The target was a phosphocarrier protein from Eggerthellaceae.

Target sequence: MFSEKVTLVNPQGFHMRPASLIVAEVGKHDATVTIVRDGNEIPGNSLMAMMAAGIKCGEEIEIRAEGPEEEAAGRAIVDFIASGMGD

Starting minibinder sequence: SKKLFKKVLKAVKSDDEDLIKAVAKEVASRFARAFKKGKYKSKEELVEAFEKKFEKYFKKIKSDKDLERLAKLELKAYKLLMKAVKEIKKEQ

Predicted starting complex, target first:
């Protein structure tokens, strides 16, 4: 299982644009991605759940990925978040 | 169905807000009719099916700009669907 913590650095955090890109990226991989925030699990394939969570700039979250492509999926999501999600 | 996906794709590629609204209404209407006919046992089952349909659409679209518009379309459809579900439950 891939597991790595990452901190959001973009001012708006998880808003519609980066959430849509995360859902799309997760879908490219044969792996289940879960975002963990304060012990709460958010499905990486659910736009609605990510928008409802409203994770903000400066929050640290854990990215978990499990499956045949867990390393590629987890790395892609962590690196996207760490880079500021294109903001 | 692939006919619905083609409409969704056309709307998100067009950058046409009125077309996005129209297709969002069509998506919501299809799920609302299915719910009224008893296809789903609960609101939760309906929402799960709705999200799985869009998950498939997200997998097929490559452009970041089109993905953002797909997200907008889904949110509009979801709001309309929840309103329709509320009205259906009032009548039952």
């Amino acid at each position: 299982m891939f597991s790595e913590k990452v901190t959001l650095v973009n001012p708006q955090g998880f808003h519609m644009r980066p959430a849509s890109l995360i859902v799309a990226e997760v879908g490219k991989h044969d792996a289940t991605v879960t975002i963990v925030r304060d012990g709460n699990e958010i499905p990486g394939n659910s736009l609605m759940a990510m928008m409802a969570a409203g994770i903000k700039c400066g929050e640290e979250i854990e990215i978990r990925a499990e499956g045949p492509e867990e390393e590629a999926a987890g790395r892609a999501i962590v690196d996207f978040i760490a880079s500021g999600m294109g903001d | 169905s692939k006919k619905l996906f083609k409409k969704v794709l056309k709307a998100v590629k067009s950058d046409d807000e009125d077309l996005i609204k129209a297709v969002a209404k069509e998506v919501a209407s299809r799920f609302a009719r299915a719910f009224k006919k008893g296809k789903y046992k609960s609101k939760e089952e309906l929402v799960e099916a709705f999200e799985k349909k869009f998950e498939k659409y997200f997998k097929k679209i490559k452009s970041d700009k089109d993905l953002e518009r797909l997200a907008k379309l889904e949110l509009k459809a979801y709001k309309l669907l929840m309103k329709a579900v509320k009205e259906i439950k009032k009548e039952q």

All structures and effects were computed by comparing predicted interfaces, and none was measured.

Design 1 made the change p.Asp64Trp in the binder's helix 4, where the aspartate lay against the target's Leu21. The result was a large predicted loss relative to the starting design. The binder could no longer be placed reliably, perhaps because the bulky indole found no room beside that leucine.

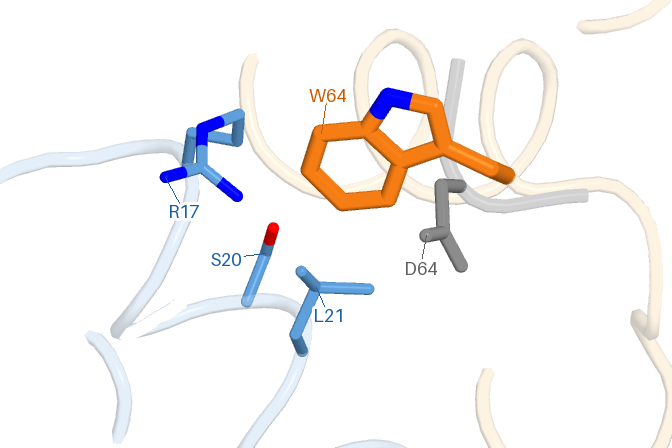
The change p.Asp64Trp, with the old side chain in gray, the new one in orange, and target Arg17, Ser20 and Leu21 in blue. Each close-up shows one of several predicted models, with close polar atoms joined by dashes; the discussion ignores those that don't recur across predictions.

Design 2 combined p.Leu67Val and p.Ala71Asp, both in helix 4. Leu67 had rested on target Leu21 and Ala24, and Ala71 on target Met16 and Leu47. Together they brought a large predicted loss and left the binding position uncertain. A carboxylate between nonpolar side chains was a plausible cause, though the shorter valine may also have contributed.

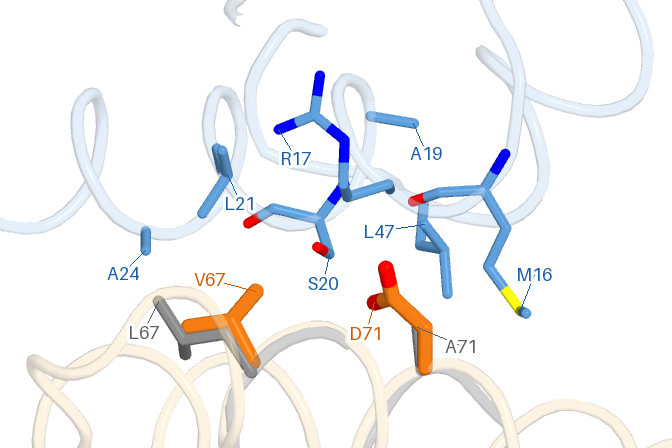
The changes p.Ala71Asp and p.Leu67Val, overlaid on the earlier pose near target Met16, Ser20, Leu21, Ala24 and Leu47.

Design 3 tested p.Glu74Leu at a helix 4 residue that leaned on target Leu47 and Met48. The predicted loss was large, and no dependable complex emerged. Leucine might seem a natural partner for those residues, so the contacts did not explain the result.

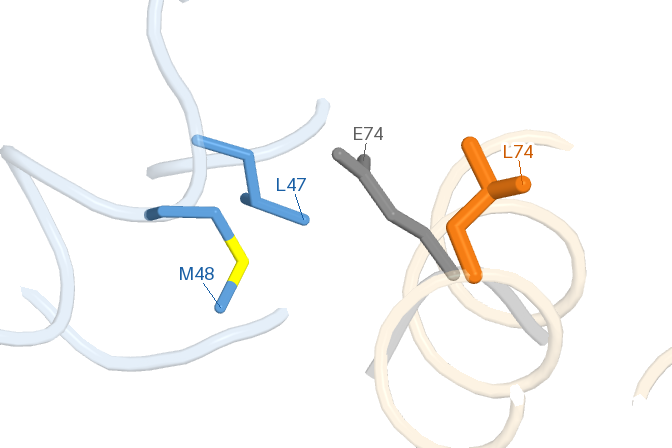
The change p.Glu74Leu, overlaid on the earlier pose beside target Leu47 and Met48.

Design 4 carried p.Ala71Gly alone, removing the methyl group that met target Met16 and Leu47. It produced a large predicted gain and became the running best. Gly71 only grazed target Met16, Ser20 and Leu47. Glycine usually destabilizes a helix, but here the missing side chain may have let helix 4 settle more comfortably against the target.

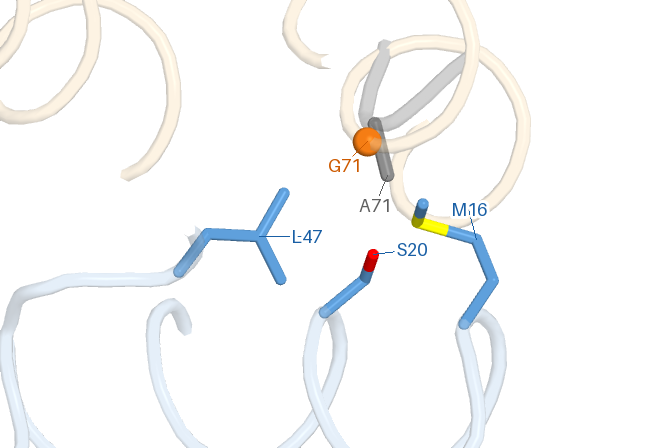
The change p.Ala71Gly, facing target Met16, Ser20 and Leu47.

Design 5 added p.Glu55Asn and p.Leu67Ile. Glu55, in helix 3, had touched and hydrogen-bonded to Asn45 in a target loop, while Leu67 covered Leu21 and Ala24 on a target helix. A large predicted gain made this the running best. Asn55 hydrogen-bonded to the backbone of target Asn45, Ile67 reached target Ser20 as well as the earlier partners, and binder Glu51 now nestled against target Ser46. Either the shorter amide or the differently branched hydrophobic side chain could have improved the fit.

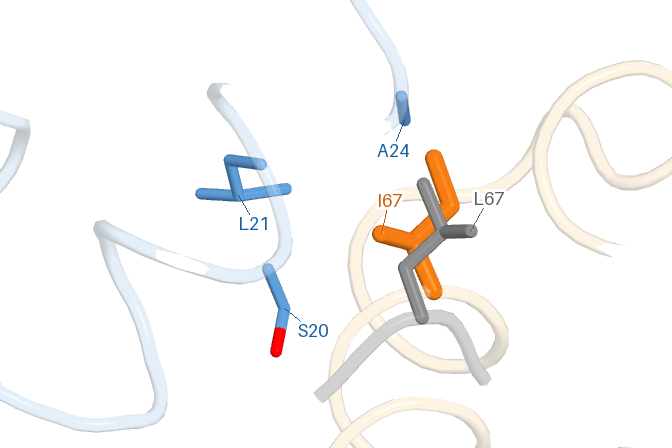
The change p.Leu67Ile, against target Ser20, Leu21 and Ala24.

Design 6 paired p.Glu51Asp with p.Asp64Lys. Glu51, in helix 3, had hydrogen-bonded to target Ser46 and lain against it and Met48, and Asp64 had touched target Leu21. The pair gave a large predicted loss. The binder shifted, and Asp51 retained only the hydrogen bond. Lys64 still met Leu21 but put a positive charge near target Arg17, so repulsion and reduced packing were both possible causes.

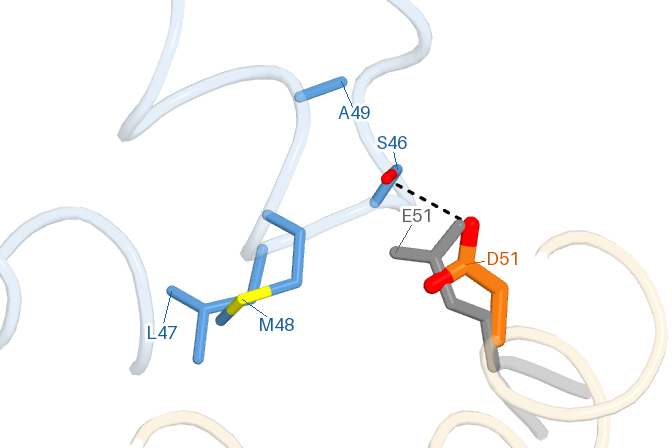
The change p.Glu51Asp, near target Ser46, Leu47, Met48 and Ala49.

Design 7 altered helix 4 with p.Ile67Val, p.Glu68Leu, p.Gly71Asp and p.Leu75Met. On the target, Ile67 had contacted Ser20, Leu21 and Ala24, Glu68 had met Arg17, Gly71 had skimmed Met16, Ser20 and Leu47, and Leu75 had touched Met48. A large predicted loss followed, with no trustworthy placement. Val67 and Asp71 had also appeared together in design 2, casting suspicion on that pair, although removing an acid beside Arg17 could have mattered too.

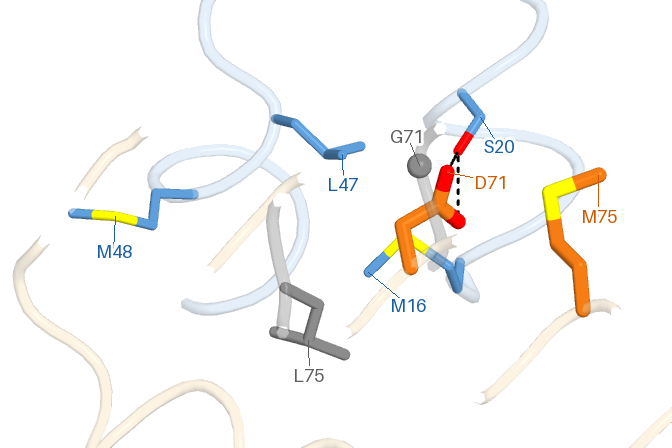
The changes p.Gly71Asp and p.Leu75Met, with target Met16, Ser20, Leu47 and Met48.

Design 8 made p.Glu51Asp and p.Asn55Arg. Glu51 had engaged target Ser46 and Met48, and Asn55 the backbone of target Asn45. This was a predicted loss of moderate size. Asp51 again kept its hydrogen bond to Ser46 without the surrounding packing, while Arg55 lay against Asn45 without the backbone bond. Aspartate may have been too short at its position, or arginine too long at the other.

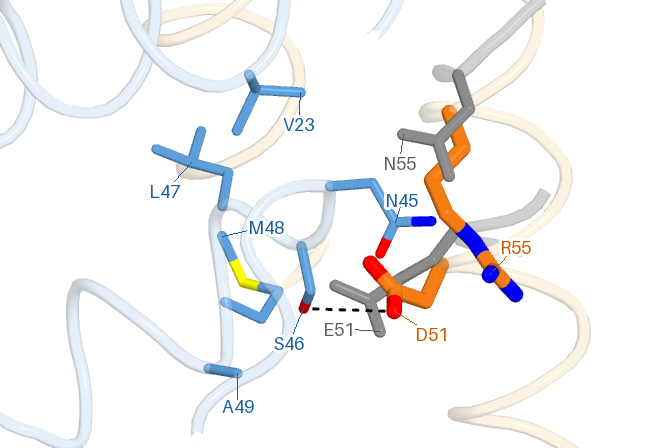
The changes p.Glu51Asp and p.Asn55Arg, near target Val23, Asn45, Ser46 and Met48.

Design 9 introduced p.Lys62Asp in a binder loop, at a residue with no consistent target contact. The prediction was essentially unchanged, and the running best stayed. Asp62 also found no regular partner, which probably explained why reversing the charge mattered so little.

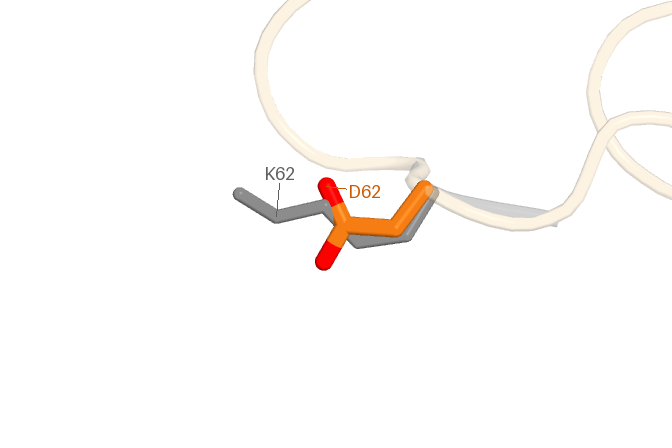
The change p.Lys62Asp, with no target residue close enough to be drawn.

Design 10 brought together p.Val27Ile, p.Asp64Pro, p.Lys65Asp and p.Leu75Tyr. Binder Val27, in helix 2, and Lys65, in helix 4, had no lasting target contacts, whereas Asp64 touched target Leu21 and Leu75 touched target Met48. The set yielded a moderate predicted gain and was carried forward as the running best. Ile27 remained out of contact, Pro64 brushed target Arg17 and Leu21, and Tyr75 spanned target Met16 and Met48. Asp65 formed a salt bridge with Arg17, as did binder Glu68 in this design. Charge pairing was a plausible source of the gain, but no single change could be credited.

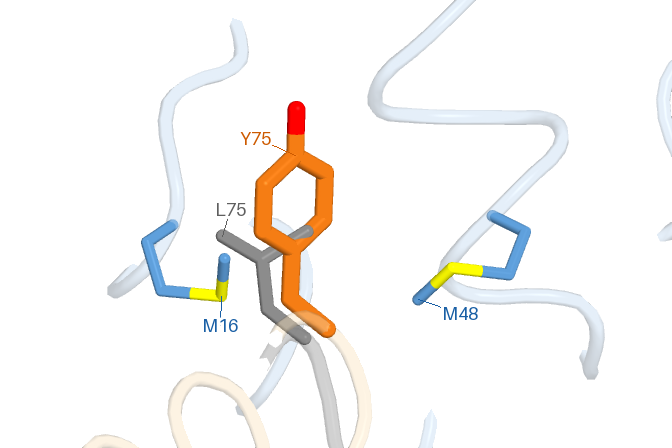
The change p.Leu75Tyr, beside target Met16 and Met48.

Design 11 consisted of p.Lys43Glu and p.Asp65Lys. Lys43, in helix 3, had no regular target partner, and Asp65 held a salt bridge to target Arg17. The outcome was a large predicted loss. No reliable arrangement was found, possibly because lysine replaced an attraction to Arg17 with a like charge, though an indirect effect of Glu43 could not be excluded.

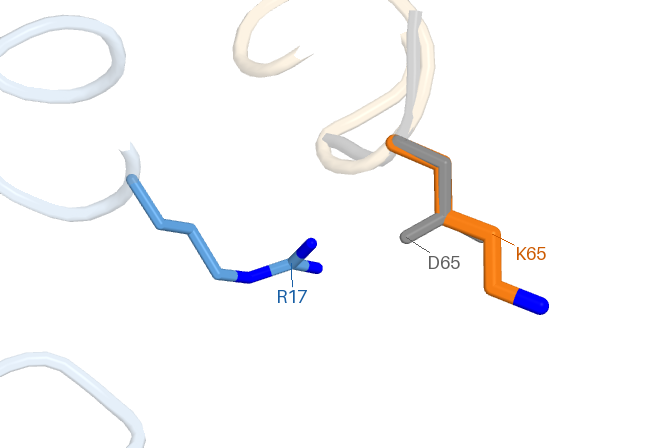
The change p.Asp65Lys, overlaid on the earlier pose near target Arg17.

Design 12 used p.Tyr75Phe to remove the hydroxyl from the ring lying on target Met16 and Met48. There was no appreciable predicted gain or loss, and Tyr75 was retained. Phe75 touched the same methionines, suggesting that the hydroxyl contributed little.

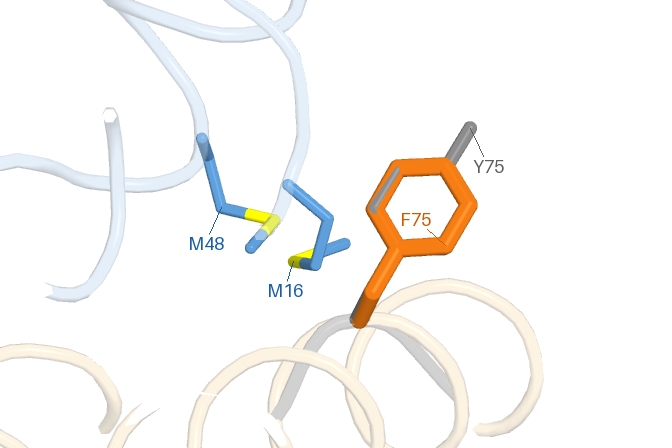
The change p.Tyr75Phe, against target Met16 and Met48.

Design 13 combined p.Phe58Trp, p.Lys59Thr, p.Glu68Asp and p.Tyr78Leu. From helix 3, Phe58 had covered target Ser20, Val23 and Ala24, and Lys59 had reached target Gly27. From helix 4, Glu68 had paired with target Arg17, and Tyr78 had rested on target Met48. These changes led to a large predicted loss and an unresolved binding position. Tryptophan may have crowded the target helix, or the smaller replacements may have fallen short of their partners.

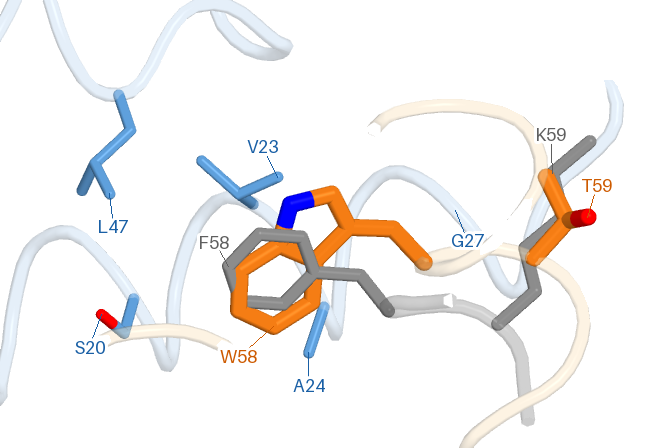
The changes p.Phe58Trp and p.Lys59Thr, with target Ser20, Val23, Ala24, Gly27 and Leu47.

Design 14 carried p.Asn55Glu, p.Lys59Pro, p.Pro64Lys and p.Asp65Lys. On the target, Asn55 had bonded to the Asn45 backbone, Lys59 had touched Gly27, Pro64 had grazed Arg17 and Leu21, and Asp65 had paired with Arg17. Here the predicted loss was large. Glu55 touched and hydrogen-bonded to target Asn45, Pro59 met target Gly27 and Lys28, and Lys64 met target Leu21. Lys65 had no consistent partner, and the salt bridge from binder Glu68 vanished too. Losing both bridges to Arg17 was a likely cause, although proline could also have strained helix 3.

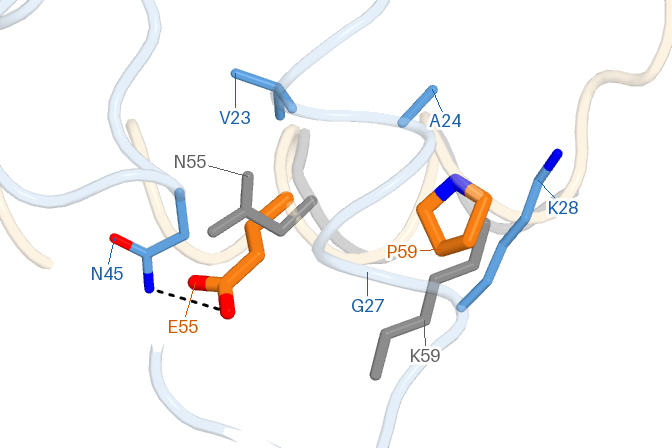
The changes p.Lys59Pro and p.Asn55Glu, near target Ala24, Gly27, Lys28 and Asn45.

Design 15 paired p.Glu51Met with p.Ile67Phe. Glu51 had touched and hydrogen-bonded to target Ser46, and Ile67 had sat on target Ser20, Leu21 and Ala24. A large predicted loss resulted, and the binder's position became doubtful. Methionine was a poor substitute as a hydrogen-bond partner, and phenylalanine may have been too bulky, but their effects were not separated.

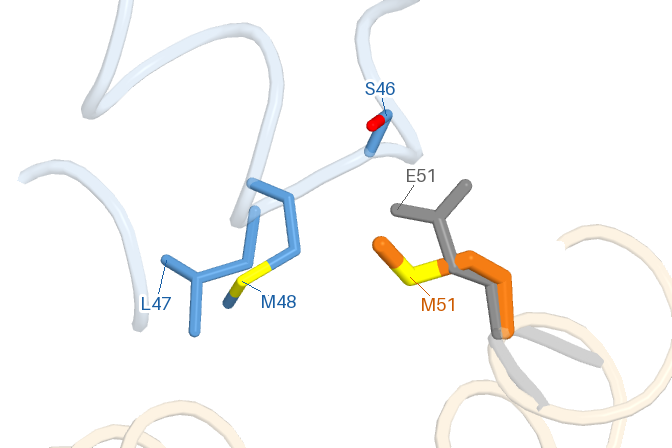
The change p.Glu51Met, overlaid on the earlier pose near target Ser46, Leu47 and Met48.

Design 16 made p.Tyr75Val, again at the residue spanning target Met16 and Met48. The predicted effect was about neutral, and the running best was kept. Val75 still touched both methionines, so modest nonpolar contact seemed sufficient without an aromatic ring.

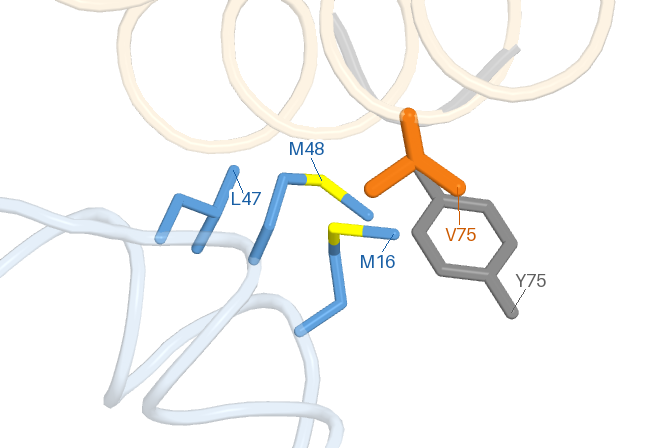
The change p.Tyr75Val, with target Met16, Leu47 and Met48.

The overall best was design 10, a large predicted gain over the start with a confidently modelled interface. It carried p.Val27Ile, p.Glu55Asn, p.Asp64Pro, p.Lys65Asp, p.Leu67Ile, p.Ala71Gly and p.Leu75Tyr.

Final sequence: SKKLFKKVLKAVKSDDEDLIKAVAKEIASRFARAFKKGKYKSKEELVEAFEKKFNKYFKKIKSPDDIERLGKLEYKAYKLLMKAVKEIKKEQ

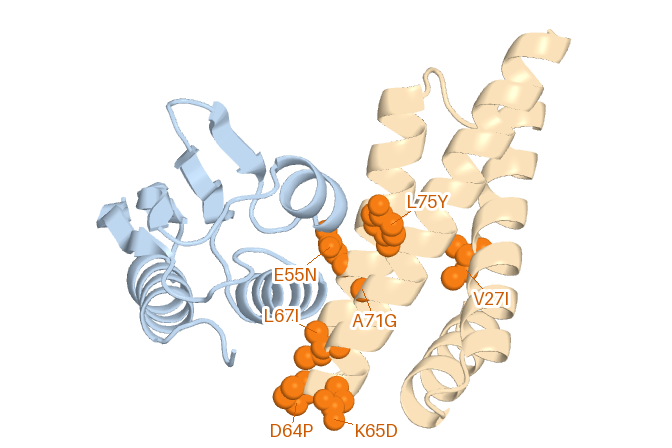
The whole final complex, with the target in pale blue, the binder in pale orange, and side chains that differ from the start as orange spheres.

The predictions favored a binder whose helices 3 and 4 combined close nonpolar packing with specific polar contacts. Glycine at binder position 71, opposite target Met16, Ser20 and Leu47, was the only gain traced to a single change. Binder Phe58 and Ile67 supplied the hydrophobic cover for target Ser20, Leu21, Val23 and Ala24, with Lys59 reaching target Gly27. Binder Glu74 and Tyr78 rested on target Met48, while position 75 accepted tyrosine, phenylalanine or valine about equally. The favored polar pattern set acidic Asp65 and Glu68 against target Arg17, with binder Glu51 and Asn55 hydrogen-bonding to target Ser46 and the Asn45 backbone.

The predictions argued most directly against tryptophan at binder position 64 and leucine at 74, each a loss on its own. They also cautioned against lysine at 64 or 65 near target Arg17, aspartate at 51 or 71, valine at 67, and larger side chains at 58 or 67, although those were tested only alongside other changes.